The target is a DUF4287 domain-containing protein from Chloroflexota.

Target sequence: MSTRSKGPRGFSEETVRGKTGKSSEEWYALLDAWDAPEKGHTATAKYLRDEHDVDSWWAQSVTVRYEYTRGLRQPPSETDG

Starting antibody Fv, heavy chain (HC) and light chain (LC), each numbered sequentially: VH: QVQLVQSGAEVKKPGSSVKVSCKASGGTFNNHAISWVRQAPGQGLEWMGWIFFVSGVTNYAQKFQGRVIITADESSNTAYMELNSLKSEDTAVYYCAKGVYEPDPDDPGVRKAAGMIWGQGTMVTVSS VL: DIVLTQTPLSLPVSLGDQASISCRSSQSLLNDDGNNVLHWYLQKPGQSPKLLIYKASNRFSGVPDRFSGSGSGTDFTLKISRVEAEDLGVYFCSQTYQPPPYTFGAGTKLELK

Predicted starting complex, target first:
């Protein structure tokens, strides 16, 4: 059974690494260490773009997926609770 | 909802170590930072460090760097704080505290970091 | 490290009074996401701190609406519109500005006259 990674917006981990230089899990650990939940969405996307040279679209995508994975963002069809 | 339950009071001699546990009940630590904060008798609160539970990454206050070790055990839903080379000035109540997320009223479906909820505290007394 | 200075350190009140507690930060607590990362806690005797207000002005779930927070940048205020007996204790402000360490004010003891 192939284990699909939890890359941003459903892209494969091969694509994420090719476009950003790291796997999703590597990015998430780096964002945890940086305390991204305290920093917020705007700062997180900027940090990836400015400090790690991630393309603007991919910086946004990694940020949004991180937020979903950490429970900072809920899918549009899901209610609180 | 989630409750943080800490291990019991300890009496220690100078030069020894203490390890305090903090277990989540009715919820999980996984996606959150867990801080350790102490309060010496009659004094204020002092942040010691945190661990981001799922990734295991830590951040320690400079004062405690080299003496504190904060760890997480995902299988038991428990965080630990170990303080080494104890001195009498380390006599304090030690708290674990979990970061919480609250809904953002300006952006539906988004939650933001929102302070902490605290365990009951563990008294550690260091005396010769 | 960011120093938080609370005033007053002791605030004697009668039940039903309005109370106001100040917290001043040695630097701005407004982060890049537009949030003032200043929080308020109440610690009753023999208890752990309990979160009241997060990010300057947001009441935590279950906190009565007689508690309100205001301020921005370096100057913050907690107000209690009508003090009740259950409100007595020590109030701490706390900051979570990055990078750590997180710090706390020295506390304001709200006590009966």
């Amino acid at each position: 059974m192939s284990t699909r990674s939890k890359g941003p917006r459903g892209f494969s981990e091969e694509t994420v690494r090719g476009k950003t230089g790291k796997s999703s899990e590597e990015w998430y650990a780096l964002l945890d260490a940086w305390d991204a939940p305290e920093k917020g969405h705007t700062a997180t996307a900027k940090y990836l773009r400015d400090e790690h040279d991630v393309d603007s679209w991919w910086a946004q995508s990694v940020t949004v997926r991180y937020e979903y994975t950490r429970g900072l963002r809920q899918p549009p069809s899901e209610t609180d609770g | 909802q989630v409750q943080l339950v800490q291990s019991g009071a300890e009496v220690k001699k100078p030069g020894s170590s203490v390890k305090v546990s903090c277990k989540a009940s009715g919820g999980t630590f996984n996606n959150h930072a867990i801080s350790w904060v102490r309060q010496a008798p009659g004094q204020g609160l002092e942040w010691m460090g945190w661990i981001f539970f799922v990734s295991g990454v830590t951040n320690y206050a400079q004062k405690f760097q080299g003496r504190v070790i904060i760890t997480a055990d995902e299988s038991s839903n428990t965080a630990y704080m170990e303080l080494n080379s104890l001195k009498s000035e380390d006599t304090a109540v030690y708290y674990c505290a979990k970061g919480v997320y609250e809904p953002d009223p300006d952006d539906p479906g988004v939650r933001k970091a929102a302070g902490m909820i605290w365990g009951q505290g563990t008294m550690v007394t260091v005396s010769s | 490290d960011i120093v938080l200075t609370q005033t007053p350190l002791s605030l004697p009140v009668s039940l039903g009074d309005q109370a106001s507690i100040s917290c001043r930060s040695s630097q701005s607590l407004l982060n890049d996401d537009g949030n003032n990362v200043l929080h308020w806690y109440l610690q009753k005797p023999g208890q752990s701190p309990k979160l009241l207000i997060y990010k300057a002005s947001n009441r935590f779930s279950g906190v009565p609406d007689r508690f309100s927070g205001s301020g921005s940048g370096t100057d913050f205020t907690l107000k209690i519109s009508r003090v009740e007996a259950e409100d007595l204790g020590v109030y701490f402000c706390s900051q979570t500005y990055q990078p750590p360490p997180y710090t706390f004010g020295a506390g304001t003891k709200l006590e009966l006259k």

All structures and binding effects described here are computed, not measured.

## Candidate 1: HC 99

Relative to the starting design, our first reference, would HC G99R be expected to raise or lower binding? Neither; it would likely leave binding about the same.

HC Gly99, in CDR-H3, has no steady target contact, whereas arginine forms salt bridges with the target's Asp35 and Glu38. These contacts do not explain the flat result. The edit is set aside.

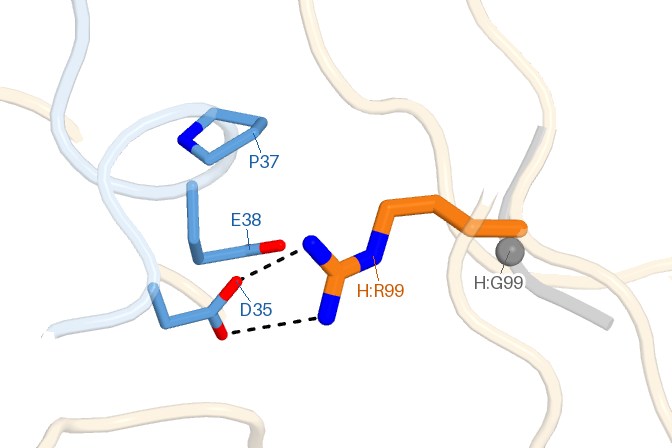
HC G99R beside target Asp35, Pro37 and Glu38, with the old side chain gray, the new one orange and target residues blue. These views use one predicted model apiece and draw its polar contacts as dashes; the text follows the consensus of the predictions, so the two can differ.

## Candidate 2: HC 32, 52 and 54

Do HC H32Y, F52Y and V54I together leave predicted binding unchanged? No, it goes up.

In CDR-H1, HC Tyr32 packs against target Pro37 and hydrogen-bonds to Glu38, where histidine made no steady contact. In CDR-H2, HC Tyr52 keeps phenylalanine's packing on target Asp32 and Pro37, gives up Arg70, and adds packing and a hydrogen bond with Asp35. HC Ile54, like valine, only grazes the target. The new hydrogen bonds may help, but no edit can be credited alone. This becomes the reference.

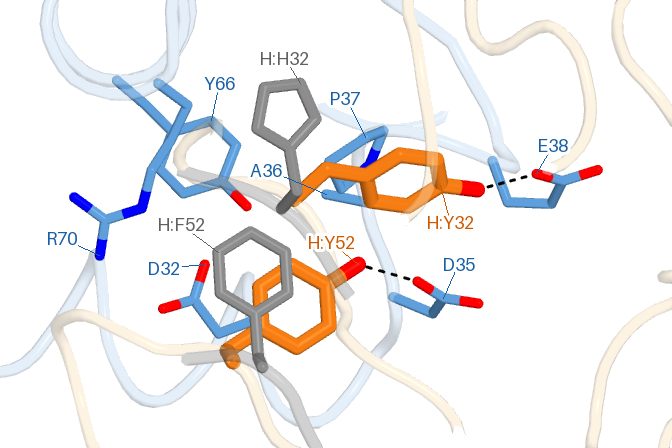
HC F52Y and H32Y near target Asp32, Asp35, Pro37 and Glu38.

## Candidate 3: HC 99

Does HC G99R make this new reference stickier in the model? Yes, stickier.

Arginine again replaces a noncontacting glycine and pairs with target Asp35 and Glu38, while HC Tyr32 loses its contacts. Positive charge suits this acidic loop, but the same salt bridges brought no gain earlier, so the benefit seems to depend on the surrounding residues. The edit is kept.

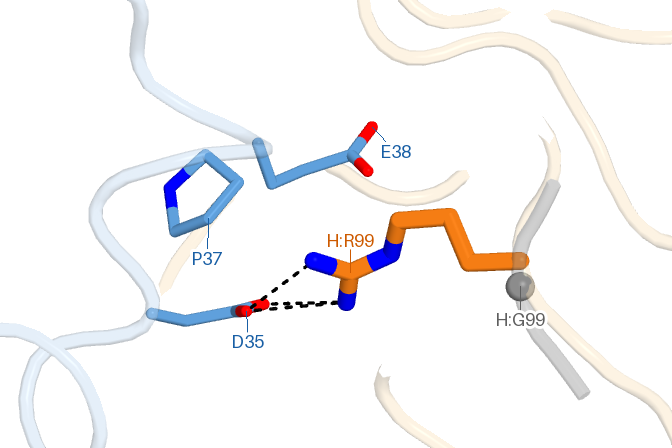
HC G99R with target Asp35, Pro37 and Glu38.

## Candidate 4: HC 111

What consequence does HC R111Y have for predicted binding? Essentially none.

Both CDR-H3 residues pack on target Leu72 and share a backbone hydrogen bond with it, an interaction that needs no particular side chain. Tyrosine adds contact with target Gln74, but HC Asn31 and Ile54 lose some packing. The reference stays.

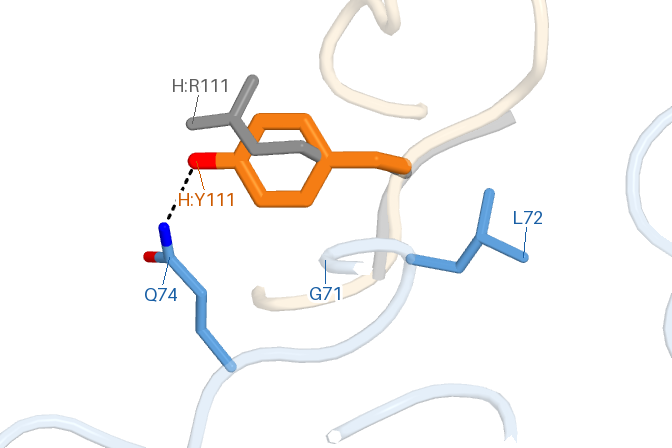
HC R111Y with target Gly71, Leu72 and Gln74.

## Candidate 5: HC 52 and 101, LC 102

Are HC Y52N, HC Y101E and LC Y102L together positive, negative or null for predicted affinity? Strongly negative, most likely.

In the reference, HC Tyr52 and LC Tyr102 hydrogen-bond to target Asp35, and HC Tyr101 rests against Pro37, Gly71 and Leu72. The candidate cannot be placed reliably on the target, so its contacts are unknown and the blame cannot be divided. It is dropped.

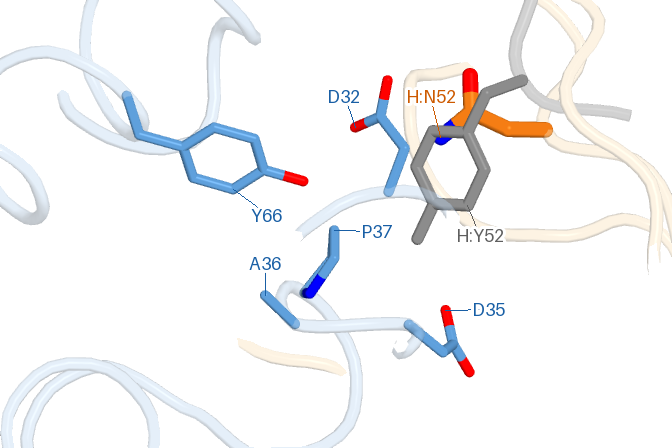
HC Y52N near target Asp32, Asp35 and Pro37.

## Candidate 6: HC 52, 99 and 111

Do HC Y52F, R99L and R111P leave predicted affinity intact? No, it drops sharply.

No trustworthy binding arrangement emerges. The edits remove the hydroxyl that bonds to target Asp35, the charge that pairs with Asp35 and Glu38, and a backbone NH beside Leu72, since proline has none. Any of these could matter, and none of the edits is kept.

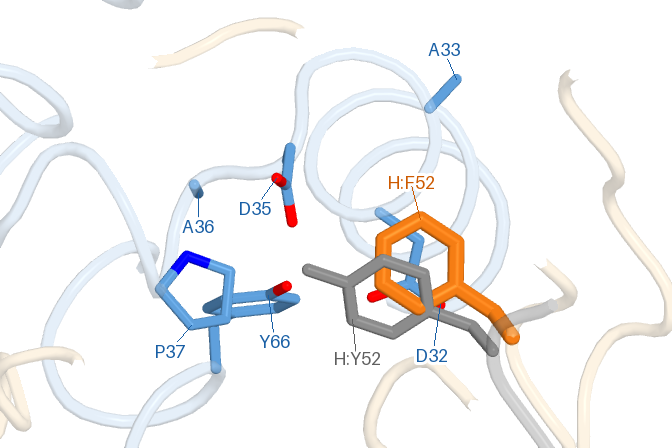
HC Y52F, laid onto the reference pose, near target Asp32, Asp35 and Pro37.

## Candidate 7: HC 52

Would HC Y52R be expected to raise or lower binding? Lower it greatly, most likely.

Arginine might seem a match for target Asp32 and Asp35, yet the model finds no convincing pose. A flexible, charged chain probably cannot replace a flat ring lying against these residues and Pro37. Tyrosine stays.

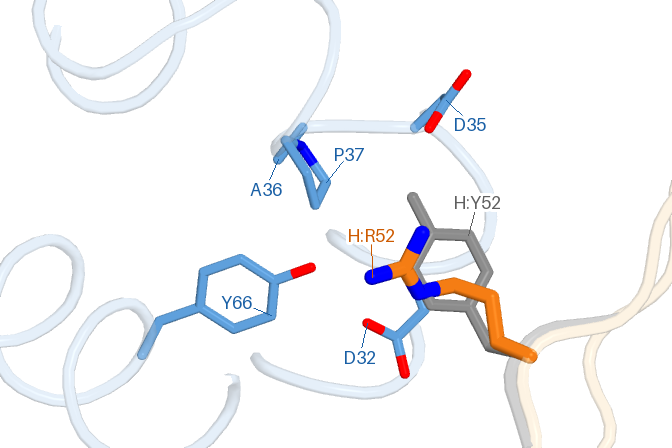
HC Y52R near target Asp32, Asp35 and Pro37.

## Candidate 8: LC 99

Does LC P99G leave predicted binding unchanged? No, it goes up.

Proline at this CDR-L3 position has no steady contact, and glycine only brushes the target, but the neighbors change. LC Gln98 trades its contacts with target Asp35 for a backbone hydrogen bond with Lys39, LC Pro100 settles against Asp35, and LC Asp33 bonds to the His41 backbone. Glycine's flexibility may let the loop fit better. This becomes the reference.

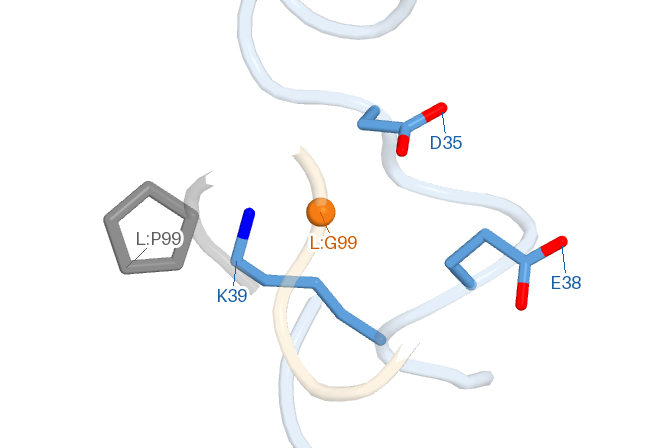
LC P99G with target Asp35, Glu38 and Lys39, the old binder laid onto the new pose.

## Candidate 9: HC 32 and 101, LC 37

Do HC Y32N, HC Y101N and LC V37Y make the binder stickier in the model? Yes, stickier.

HC Asn101 exchanges tyrosine's packing on target Gly71 and Leu72 for hydrogen bonds to the backbone of Arg70 and Gly71, a natural role for a small amide. In CDR-L1, LC Tyr37 packs against target Glu38, which valine hardly reached. HC Asn32 grazes target Arg70, replacing a tyrosine with no steady contact. LC Asp33 loses its bonds to the target backbone. The gain belongs to the set, and all three edits carry forward.

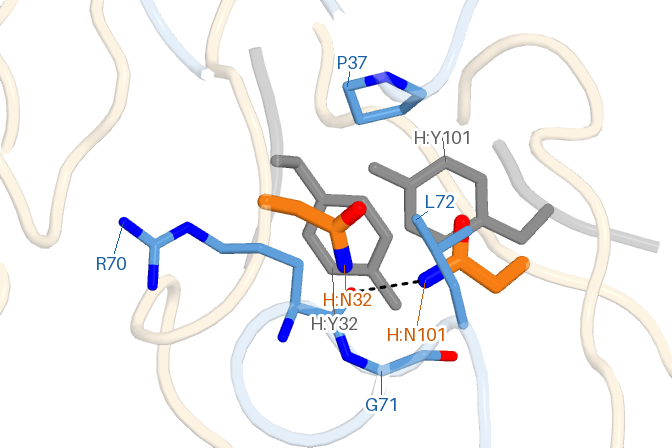
HC Y101N and Y32N near target Pro37, Arg70, Gly71 and Leu72.

## Candidate 10: HC 111

What consequence does HC R111Y have for predicted binding in this setting? Again, essentially none.

Arginine now also packs on and hydrogen-bonds to target Gln74. Tyrosine reproduces this and retains the Leu72 contacts, losing only the packing on Gly71. The two appear interchangeable, and arginine stays.

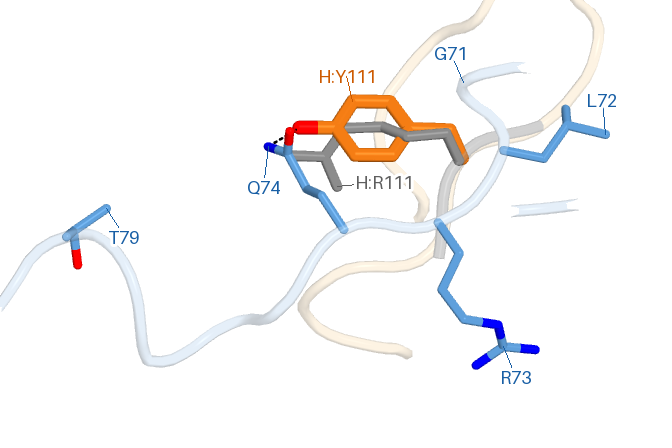
HC R111Y with target Gly71, Leu72, Arg73 and Gln74.

## Candidate 11: LC 102

Is LC Y102L positive, negative or null for predicted affinity? Strongly negative, most likely.

LC Tyr102, in CDR-L3, hydrogen-bonds to target Asp35. Leucine is shorter and nonpolar and makes no steady contact, while HC Arg99 stops packing on target Glu38. The tyrosine seems to anchor this part of the interface, and it stays.

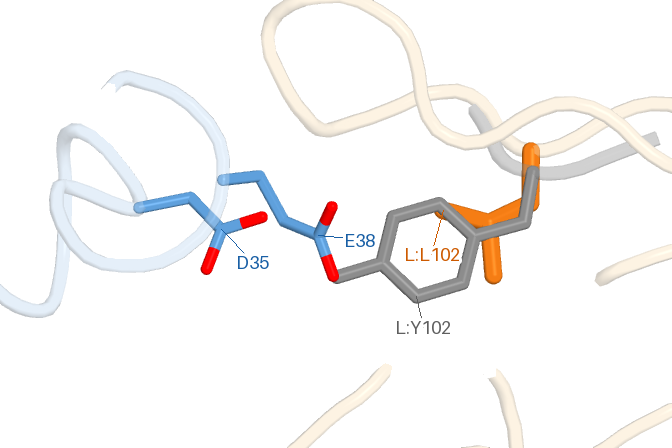
LC Y102L with target Asp35 and Glu38.

## Candidate 12: HC 57 and 109, LC 99

Do HC V57L, HC G109S and LC G99S leave predicted affinity intact? No, it falls steeply.

HC Leu57 keeps valine's packing on target Asp32 and Ala33 but loses Ala29. HC Ser109 retains the backbone bond with target Gln74 and adds a hydrogen bond to Arg73. LC Ser99, like glycine, makes only glancing contact. HC Asn101 loses its bonds to the target backbone, suggesting that the added bulk disturbs the fit, though no single edit is isolated. The reference stands.

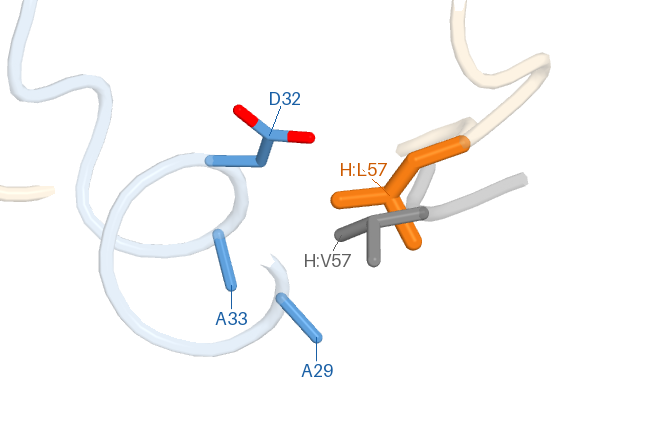
HC V57L with target Ala29, Asp32 and Ala33.

## Candidate 13: HC 52

Would HC Y52T be expected to raise or lower binding? Lower it greatly, most likely.

Threonine still packs on target Asp32 but loses tyrosine's contact with Pro37 and hydrogen bond to Asp35. A hydroxyl apparently needs the ring's reach to be useful here. The edit is dropped.

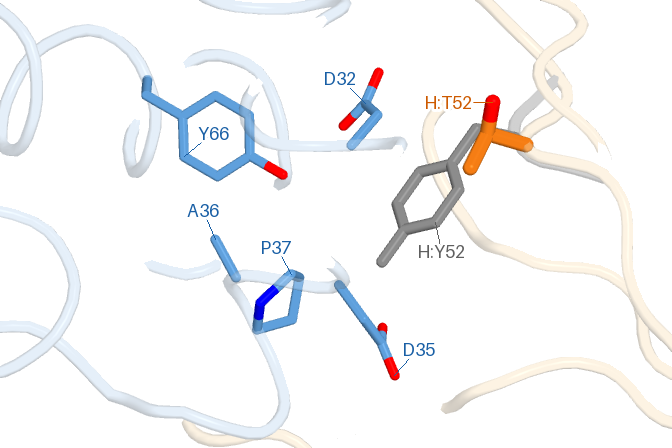
HC Y52T near target Asp32, Asp35 and Pro37.

## Candidate 14: HC 110, LC 99 and 102

Do HC V110L, LC G99D and LC Y102Q leave predicted binding unchanged? No, it goes far down.

LC Asp99 brings negative charge close to target Asp35, which glycine merely brushed, and LC Gln102 loses tyrosine's hydrogen bond to that residue. The binder shifts, with HC Leu110 packing on target Glu67 where valine grazed Leu72 and Arg73. Repulsion and the missing bond are both plausible causes. The reference stays.

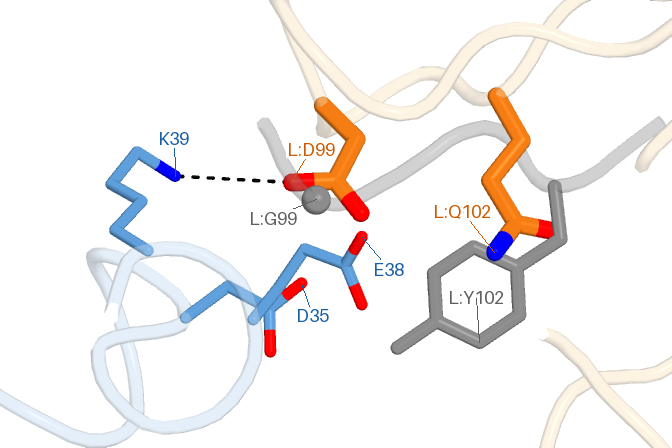
LC G99D and Y102Q with target Asp35, Glu38 and Lys39.

## Candidate 15: HC 52 and 55, LC 99

Do HC Y52N, HC S55R and LC G99H make the binder stickier in the model? No, far less sticky.

HC Asn52 only skims target Asp32, losing the ring's contacts with Asp35 and Pro37. HC Arg55 gives up serine's hydrogen bond to target Asp32 and sits against Arg70, a like charge. LC His99 reaches target Trp34 and Tyr47 as the binder shifts. The new contacts apparently cannot offset the losses, and the set is dropped.

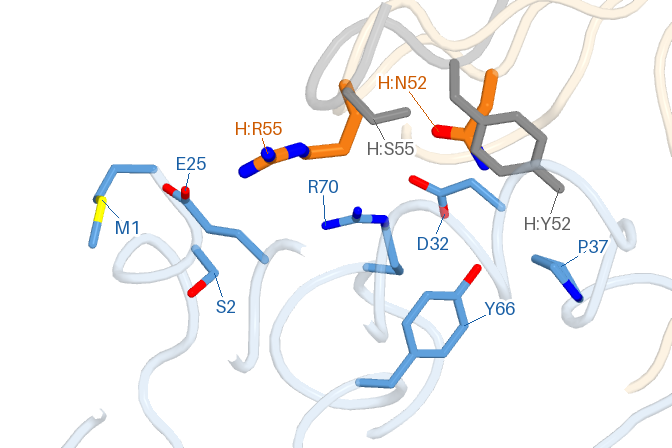
HC S55R and Y52N near target Asp32, Pro37 and Arg70.

## Candidate 16: HC 99

What consequence does HC R99A have for predicted binding? It becomes much weaker.

Alanine cannot supply arginine's salt bridges to target Asp35 and Glu38 or its reach toward Pro37, and no reliable pose is found. Earlier designs managed with glycine, so this reference seems to have come to depend on the arginine, which stays.

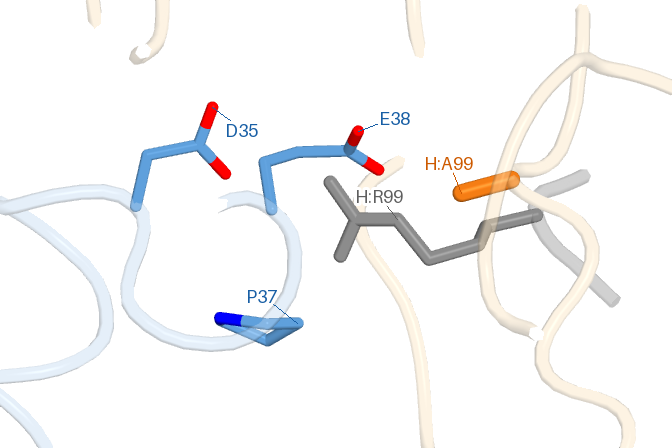
HC R99A with target Asp35, Pro37 and Glu38.

## Candidate 17: LC 102

Is LC Y102F positive, negative or null for predicted affinity? Strongly negative, most likely.

Phenylalanine keeps the ring but loses the hydrogen bond to target Asp35, and only lightly touches Asp35 and Glu38. Since the hydroxyl is all that is removed, it appears essential. The edit is dropped.

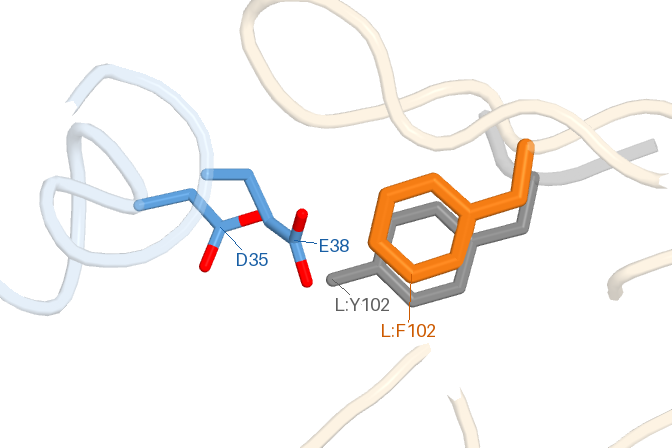
LC Y102F with target Asp35 and Glu38.

## Candidate 18: LC 102

Does LC Y102R leave predicted affinity intact? No, it drops sharply.

Arginine replaces the hydrogen bond to target Asp35 with a salt bridge, but HC Arg99 loses its packing on Glu38 and HC Asn101 loses its bonds to the target backbone. Pairing with Asp35 is apparently not enough; tyrosine's shape probably matters too. The reference stays.

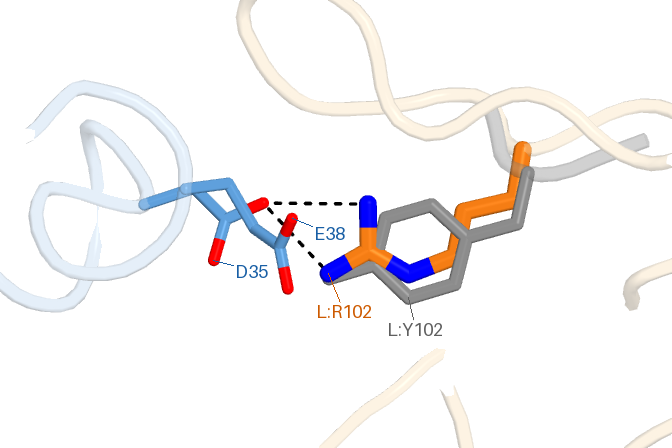
LC Y102R with target Asp35 and Glu38.

## What this target wants

The best design is candidate 9, predicted to bind far better than the start, with a confidently modelled interface. It carries HC H32N, F52Y, V54I, G99R and Y101N, and LC V37Y and P99G.

Final sequence: VH: QVQLVQSGAEVKKPGSSVKVSCKASGGTFNNNAISWVRQAPGQGLEWMGWIYFISGVTNYAQKFQGRVIITADESSNTAYMELNSLKSEDTAVYYCAKRVNEPDPDDPGVRKAAGMIWGQGTMVTVSS VL: DIVLTQTPLSLPVSLGDQASISCRSSQSLLNDDGNNYLHWYLQKPGQSPKLLIYKASNRFSGVPDRFSGSGSGTDFTLKISRVEAEDLGVYFCSQTYQGPPYTFGAGTKLELK

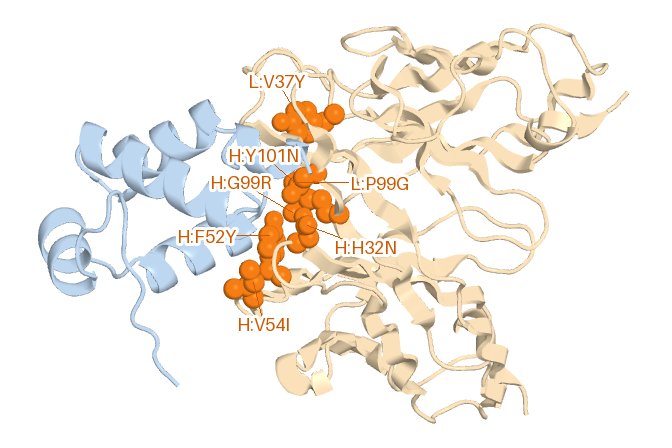
The final complex, with the target pale blue, the binder pale orange and side chains that differ from the start as orange spheres.

The predictions favor a binder centered on the target's acidic loop from Asp35 to Glu38. They call for tyrosines at HC 52 and LC 102, each bringing a ring and a hydroxyl to Asp35, and arginine at HC 99 to bridge Asp35 and Glu38. Glycine is favored over proline at LC 99, probably for flexibility.

Around this core, the modelled interface uses small HC Ser55 and Val57 against the target helix at Ala29 to Ala33, HC Asn101 against the backbone of Arg70 and Gly71, and LC Tyr37 against Glu38, though none was tested alone. HC 109 and 111 make backbone bonds with target Gln74 and Leu72, and HC 111 accepts arginine or tyrosine.

The predictions argue against shortening HC 52 or 99, removing the hydroxyl at LC 102, or replacing either tyrosine with arginine simply because the target is acidic there. Combined edits also suggest avoiding larger residues at LC 99 and like charges beside target Asp35 or Arg70.